# Substitutions in a minibinder against a SPASM domain protein

The surface this binder covers is made up of an exposed β-strand, the loops around it and a neighbouring helical patch. It belongs to a 4Fe4S-binding SPASM domain-containing protein from Bacteroidales, and the target sequence may represent just one domain. All structures and binding effects described here are computed, and none is measured.

Target sequence: MFNNTKKFSTEDNFIKYNQTCYANSYSMSILSSGNCTVCEMLYDNPDFVLGNVLNMSIEEIWNSPKALKLYSKKKEFIEDKNTPCYSCGVYDTCKNKLAKKVCYVDIAKVYGVGKYEYPDPRCPRSIKTNVIL

Starting binder, 74 residues: QRPNILRLHINIVYMRKKVLKQIKKQYRKSKMEIIVFVREGNGKVKQYRLSPREDEDDDDLPLAVDIEEEEELQ

The two are predicted to dock like this:
């Protein structure tokens, strides 16, 4: 019945007080294969692999079109209009900034791989409740 | 736009030798300021700062290709 994940009561409180993620804003990980990913906990998920150091420089990977697209996600680029984020007034503060307020690992755990346009489970707009992360 | 400081996370114990060689090569040629977090065989995470250096003391990043944790437990 109870879960360890508590939702914030308002979007403003979520934005103000939720933990900040710096993946693909200030950091990336290099896996054993040479693949660079935004977060090692996403492993080889191809949606977040930015390049490979065996054939690209670190600067090329960090500034690649894919890395820039993932860094600067804008509300107007949302493809899945069923996401509660589609109507959110603070989307660009939440997902399109140096200091993002969402964890894509947790989004994938709740909504499935590929559902990265969905809310962080701690956001009041999240349609899932009583989530155990 | 993007910050000119990159935090690079590496688990050196499981890294293939070819990959490590490329990482070391790119450290020395990077124009970005790179802070490297290396997980070593003893489980410790060490932080190294790599920056464009021309005449400063070298903070060599010990990206050893052959880290033998059990043999070097000191």
């Amino acid at each position: 019945m109870f879960n360890n994940t508590k939702k914030f009561s308002t979007e403003d409180n979520f934005i103000k007080y939720n933990q900040t993620c710096y993946a693909n804003s200030y950091s990336m990980s290099i896996l054993s294969s040479g693949n660079c990913t935004v977060c090692e906990m996403l492993y080889d998920n191809p949606d977040f692999v930015l390049g490979n150091v065996l054939n690209m420089s670190i600067e090329e990977i960090w500034n690649s079109p894919k890395a820039l697209k993932l860094y600067s996600k804008k509300k107007e680029f949302i493809e899945d209009k069923n996401t509660p984020c589609y109507s959110c007034g603070v989307y660009d503060t939440c997902k399109n900034k140096l200091a993002k307020k969402v964890c894509y690992v947790d989004i994938a755990k709740v909504y499935g791989v590929g559902k990265y346009e969905y809310p962080d489970p701690r956001c009041p707009r999240s349609i899932k409740t009583n989530v155990i992360l | 736009q993007r910050p000119n400081i990159l935090r690079l996370h590496i688990n050196i114990v499981y890294m293939r030798k070819k990959v490590l060689k490329q990482i070391k090569k790119q450290y020395r040629k990077s124009k970005m300021e790179i802070i490297v977090f290396v997980r070593e065989g003893n489980g410790k995470v060490k932080q190294y700062r790599l920056s464009p250096r021309e005449d400063e003391d070298d903070d060599d990043l010990p990206l050893a290709v052959d880290i033998e944790e059990e043999e070097e437990l000191q």

The binder's first strand pairs with target residues Tyr26 to Ile30. Its N-terminal loop lies by target Trp62 and Tyr71, and its first helix runs past target Val53 to Ile58. Each variant is compared with the parent sequence, the best design up to that point. Residues belong to the binder unless labelled as the target's.

## p.Leu8Glu/p.Arg16His/p.Gln22Glu

These substitutions are predicted to impair binding, and no reliable complex emerges. In the parent sequence, Leu8 rests against target Met28 and Ile30, Arg16 hydrogen-bonds to the backbone of target Ser33, and Gln22 touches target Leu54. Placing a carboxylate among the nonpolar neighbours of position 8 is plausibly costly, although the other changes may contribute.

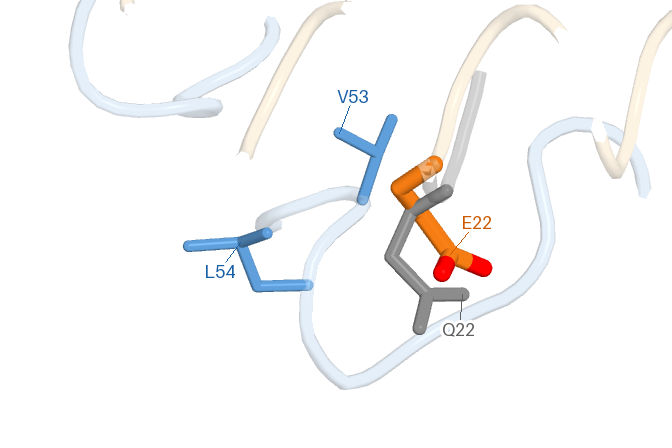
Position 22, p.Gln22Glu, is shown with target Val53 and Leu54, with the old side chain gray, the new one orange and target residues blue. Only one of the repeated predictions is pictured each time, with dashes for its possible hydrogen bonds; only those that persist from model to model count as bonds in the text.

## p.Leu8Ile/p.Met32Leu

This variant is a better predicted binder and becomes the parent sequence. Ile8 keeps target Ile30 as a neighbour and exchanges target Met28 for Ile58, which Ile34 now also reaches. Leu32 lies against target Glu59 and Trp62 as methionine did, but without the backbone hydrogen bond to target Glu59. Isoleucine's β-branched side chain suits a strand and may fit this nonpolar patch better, but neither substitution is tested alone.

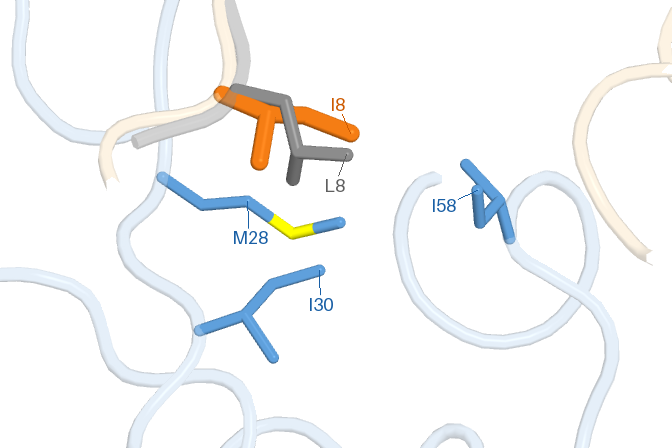
The p.Leu8Ile substitution is shown beside target Met28, Ile30 and Ile58.

## p.Ile23Pro/p.Arg39Val

A large predicted loss follows, with no dependable placement of the binder. Ile23 normally meets target Ile30 from the first helix, whereas Arg39 only grazes target Glu40. Proline lacks the amide hydrogen needed for helical hydrogen bonding, so distortion of the helix is a likely explanation.

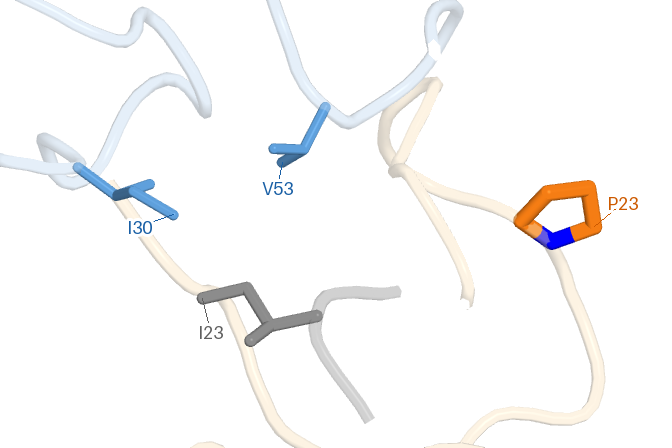
The p.Ile23Pro variant is overlaid on the parent pose near target Ile30 and Val53.

## p.Ile23Met/p.Gln26Tyr

The pair yields a poorer predicted binder. Met23 preserves the contact with target Ile30. Tyr26 lies against target Met56 and Ser57, whereas glutamine meets target Ser57 and Ile58, and Ile34 also loses touch with target Ile58. Reduced coverage of that hydrophobic side chain may account for the result.

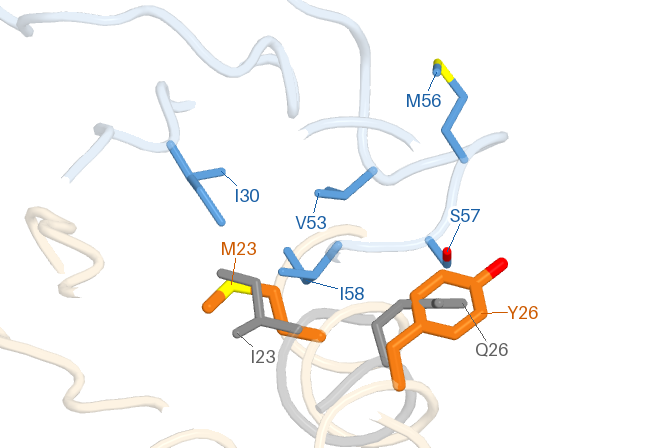
The p.Ile23Met/p.Gln26Tyr pair appears with target Ile30, Val53, Met56, Ser57 and Ile58.

## p.Leu6Pro

Predicted binding is essentially unchanged, and the parent sequence stays. Pro6 retains leucine's contacts with target Ser27, Met28 and Trp62 and adds target Ile58. Backbone hydrogen bonds form from Pro3 to target Trp62 and from Asn4 to target Asn63, while Lys31 and Leu32 lose contacts with target Glu59. The loop appears to accommodate proline, with gains and losses roughly cancelling.

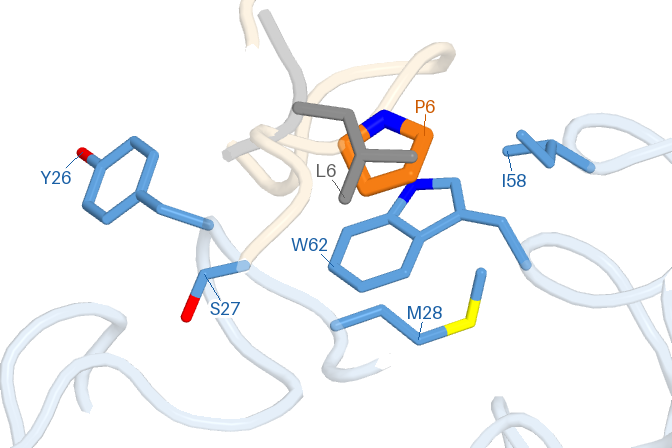
The p.Leu6Pro substitution is drawn with target Tyr26, Ser27, Met28, Ile58 and Trp62.

## p.Leu6Pro/p.Gln26Arg/p.Tyr27Val

Together these give a large predicted gain, and all three enter the parent sequence. Arg26 keeps glutamine's contacts with target Ser57 and Ile58, extends along target Val53 and Met56, and hydrogen-bonds to the backbone of the latter pair. Arginine suits such a loop because its guanidinium group can donate to exposed carbonyls while its aliphatic stem covers nonpolar surface.

Pro6 now leans only on target Trp62, and Val27, like tyrosine, scarcely reaches target Ile58. Since p.Leu6Pro alone is neutral, Arg26 is the likeliest contributor, though this variant does not isolate it.

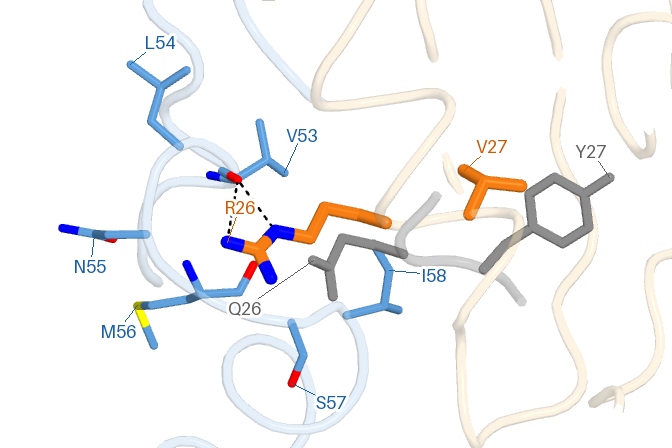
Positions 26 and 27, p.Gln26Arg/p.Tyr27Val, are shown beside target residues Val53 to Ile58.

## p.Leu50Ile

This substitution is predicted to improve binding and is carried forward. Neither leucine nor isoleucine at this position in the third strand makes a persistent target contact, so the interface does not explain the result. Isoleucine's preference for strands might help the binder's own fold.

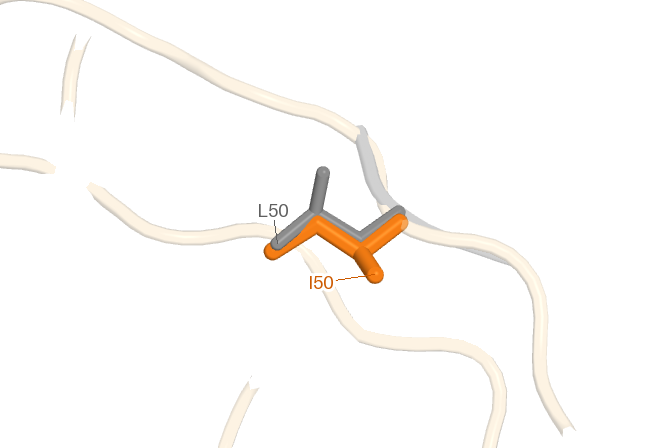
The p.Leu50Ile site is shown, with no target residue near enough to draw.

## p.Arg2Trp/p.Met15Asn/p.Arg16Leu

The variant is a much poorer predicted binder and has no trustworthy pose. In the parent sequence, Arg2 hydrogen-bonds to target Asn24 and the backbone of target Trp62 while lying against target Tyr71. Met15 covers target Leu31 and Ser32, and Arg16 bonds to the backbone of target Ser32. Tryptophan cannot reproduce arginine's spread of hydrogen-bond donors, asparagine offers less nonpolar surface than methionine, and leucine's side chain donates nothing. Any of these could contribute.

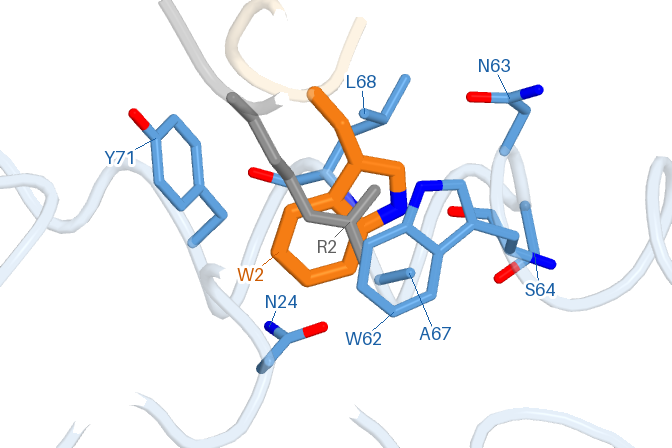
The p.Arg2Trp variant is superposed on the parent pose, with target Asn24, Trp62 and Tyr71 among the residues drawn.

## p.Gln1Ala/p.Ile8Ala/p.Arg26Met

These changes are predicted to impair binding severely, and the binder shifts. Ala8 gives up isoleucine's side-chain contacts with target Met28, Ile30 and Ile58. It instead forms backbone hydrogen bonds with target Tyr26 and Met28, the role Arg7 holds in the parent sequence, suggesting that the strand slips by one residue. Met26 touches target Ile58 and Glu59 but lacks arginine's hydrogen bonds. Position 1 is peripheral in both designs, so the changes at 8 and 26 probably matter more.

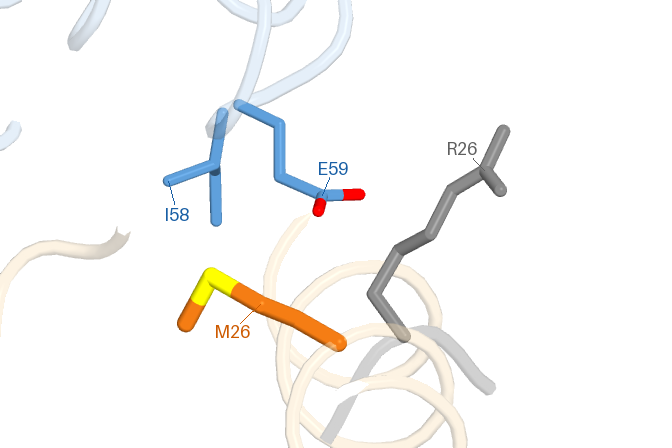
The p.Arg26Met substitution is shown near target Ile58 and Glu59, with the parent binder overlaid on the new pose.

## p.Lys18Arg/p.Asp57Arg

The predicted effect is neutral, and neither substitution is kept. Arg18 reaches target Leu54, which lysine does not consistently touch, while Arg2 loses its backbone hydrogen bond to target Tyr71. Position 57 has no lasting target contact with either charge. An extra contact at the rim evidently need not improve a design.

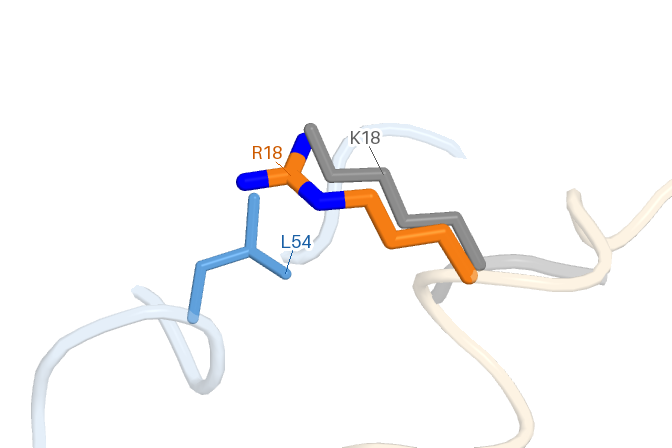
The p.Lys18Arg substitution appears next to target Leu54.

## p.Arg26Ile

This single substitution produces a large predicted loss. Ile26 still touches target Val53 and Ile58, but arginine's hydrogen bonds to the backbone of target Val53, Leu54 and Met56 disappear. The N-terminal loop also adjusts, with Asn4 releasing target Asn63. Because only one residue changes, this is the clearest evidence for Arg26, and it suggests that hydrophobic contact cannot replace hydrogen bonding to this target loop.

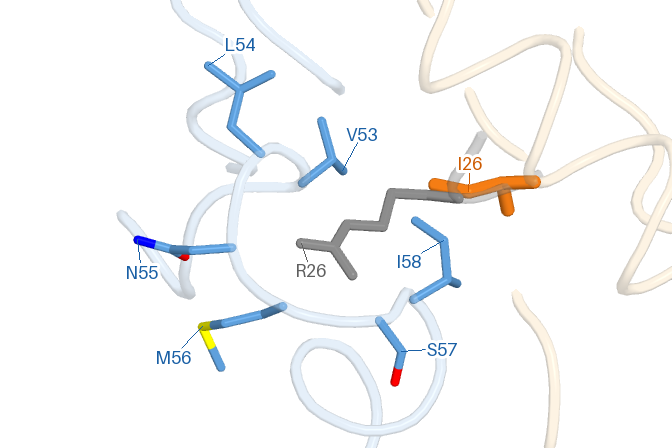
The p.Arg26Ile substitution is drawn alongside the target segment from Val53 to Ile58.

## p.Arg2Gly/p.Arg7Tyr/p.Lys31His

Predicted binding deteriorates sharply, leaving the complex poorly defined. Glycine removes the side chain that bridges target Asn24 and Trp62. The variant also replaces Arg7, which lies along target Tyr26 and Ser27, and Lys31, whose positive charge neighbours target Glu59. Both variants lacking Arg2 lose a reliable pose, which points to an anchoring role, although each carries other changes.

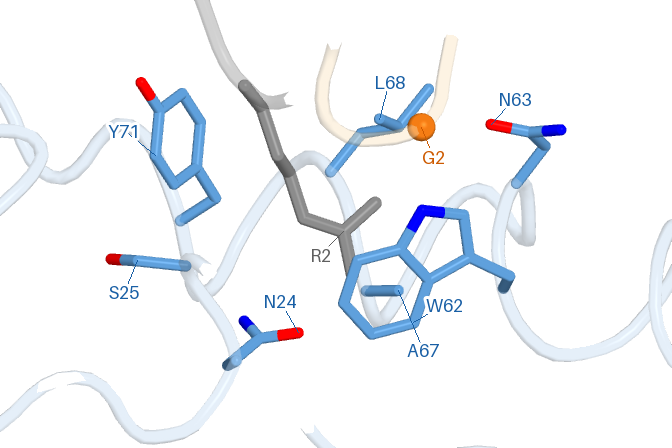
The p.Arg2Gly variant is placed on the parent pose near target Asn24, Ser25, Trp62 and Tyr71.

## p.Arg16Val/p.Lys18Pro/p.Lys31Tyr

This combination is predicted to impair binding greatly, and its position on the target is uncertain. Valine cannot supply Arg16's hydrogen bond to target Ser32, and tyrosine removes the positive charge beside target Glu59. Lys18 has no stable target contact, but it lies in the first helix, which proline may disturb.

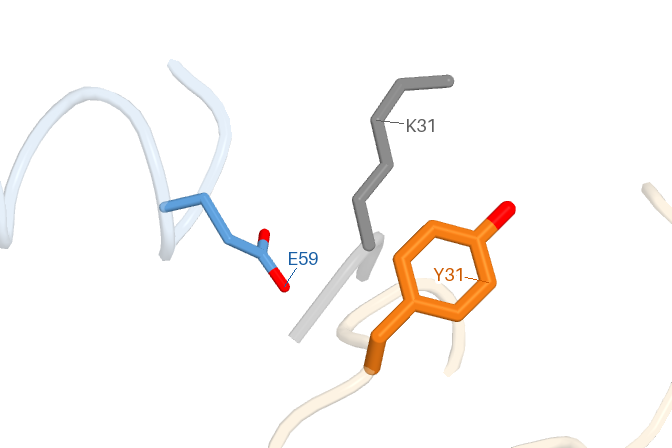
The p.Lys31Tyr substitution is shown with target Glu59.

## p.His9Phe/p.Arg16Leu

The result is a predicted loss. Phe9 maintains histidine's backbone pairing with target Met28 and Ile30 and its contact with target Ser29, and also reaches target Ser27. Leu16 loses the hydrogen bond to target Ser32, and neighbouring Met15 releases target Leu31. A looser loop at positions 15 and 16 may be responsible, though phenylalanine could also be a poor match for the target's polar serines.

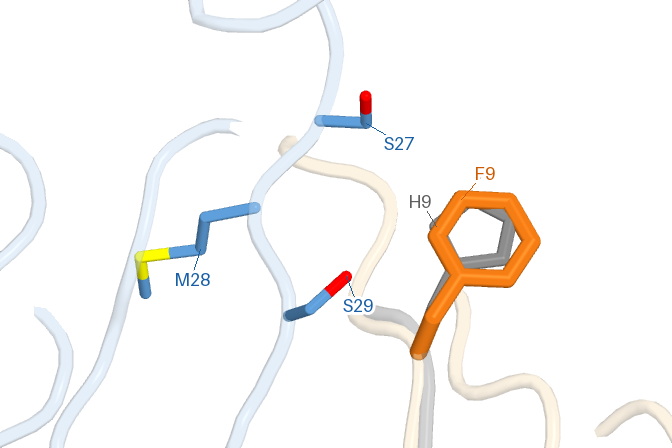
The p.His9Phe substitution appears beside target Ser27, Met28 and Ser29.

## p.Arg7Tyr/p.Ile10Tyr/p.Val19Thr

This variant is a poorer predicted binder. Tyr7 keeps the backbone hydrogen bonds to target Tyr26 and Met28 but loses arginine's side-chain contact with target Tyr26. Tyr10 meets target Ile30 as isoleucine does, and Thr19 settles against target Leu54, which valine only brushes. Strand pairing survives, so side-chain fit may be at fault, but the contacts do not single out a cause.

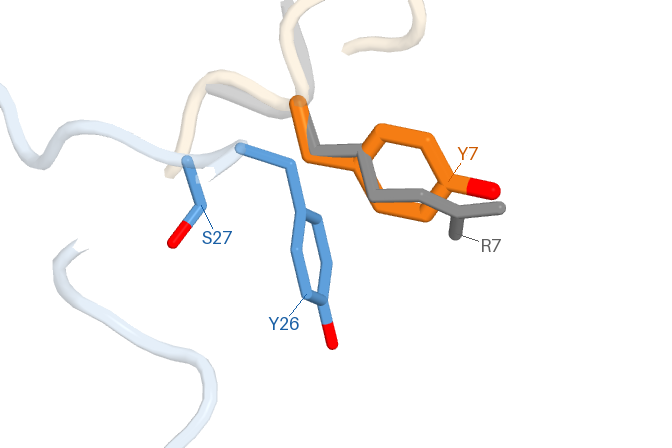
The p.Arg7Tyr substitution is drawn with target Tyr26 and Ser27.

## p.Gln22Met

No appreciable change in binding is predicted, so the parent sequence keeps Gln22. Glutamine and methionine both rest against target Leu54. Their similar length appears sufficient for this contact, and the more hydrophobic residue brings no evident advantage.

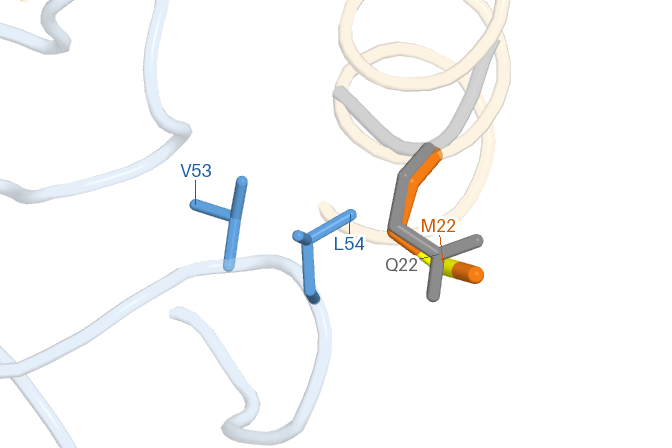
The p.Gln22Met substitution is shown near target Val53 and Leu54.

## p.Asn4Lys/p.Gln22Arg/p.Arg26Leu

A large predicted loss accompanies these substitutions. Lys4 lacks asparagine's hydrogen bond to target Asn63. Leu26, like isoleucine earlier, touches target Val53 and Ile58 without bonding to the loop backbone. Arg22 moves from glutamine's contact with target Leu54 to hydrogen-bond with the backbone of target Val53, but an arginine here apparently cannot make up for the other changes.

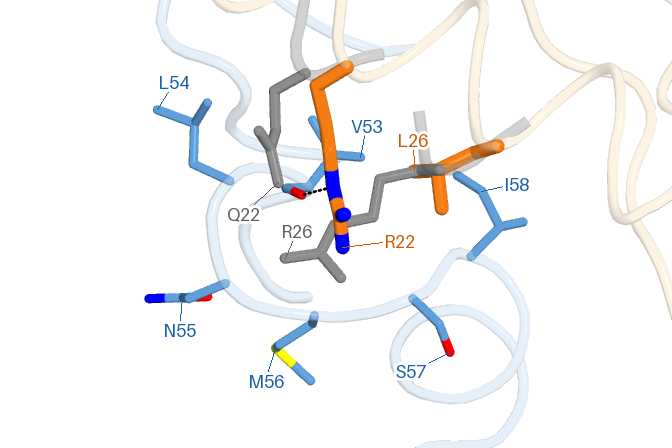
The p.Gln22Arg/p.Arg26Leu pair appears with target residues Val53 to Ile58.

## The final design and its interface

The best design is p.Leu6Pro/p.Leu8Ile/p.Gln26Arg/p.Tyr27Val/p.Met32Leu/p.Leu50Ile. It is a far better predicted binder than the starting design, and its interface is modelled with confidence.

Final sequence: QRPNIPRIHINIVYMRKKVLKQIKKRVRKSKLEIIVFVREGNGKVKQYRISPREDEDDDDLPLAVDIEEEEELQ

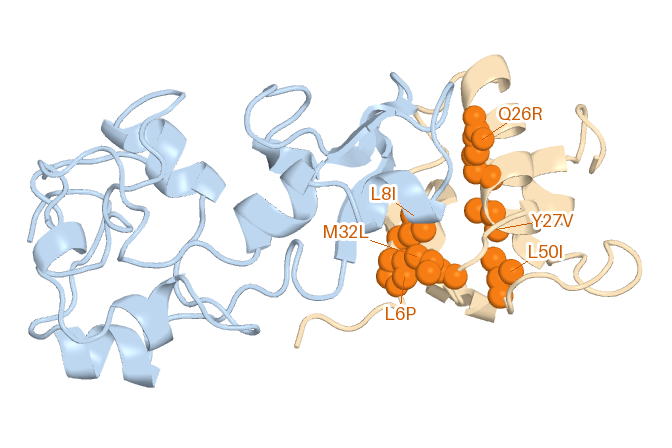
The whole final complex is shown with the target pale blue, the binder pale orange and the side chains that differ from the start as orange spheres.

The predictions favor a binder whose positions 7 and 9 pair through the backbone with target Tyr26, Met28 and Ile30. Aliphatic side chains at 8, 10 and 23 cover target Ile30, with Ile8 extending to target Met28 and Ile58, while Pro6 and Leu32 lie against target Trp62.

Around this nonpolar centre, the predictions favor long hydrogen-bond donors. Arg26, bonding to the backbone of target Val53, Leu54 and Met56, has the most direct support. Arg2 at target Asn24 and Trp62, and Arg16 at target Ser32, also appear worth keeping, as do Asn4 by target Asn63 and Lys31 by target Glu59, though this evidence comes from combined substitutions.

The predictions argue against hydrophobic replacements at 26 and, less directly, against removing Arg2 or Arg16, placing a charged or very small residue at 8, and introducing proline into the first helix.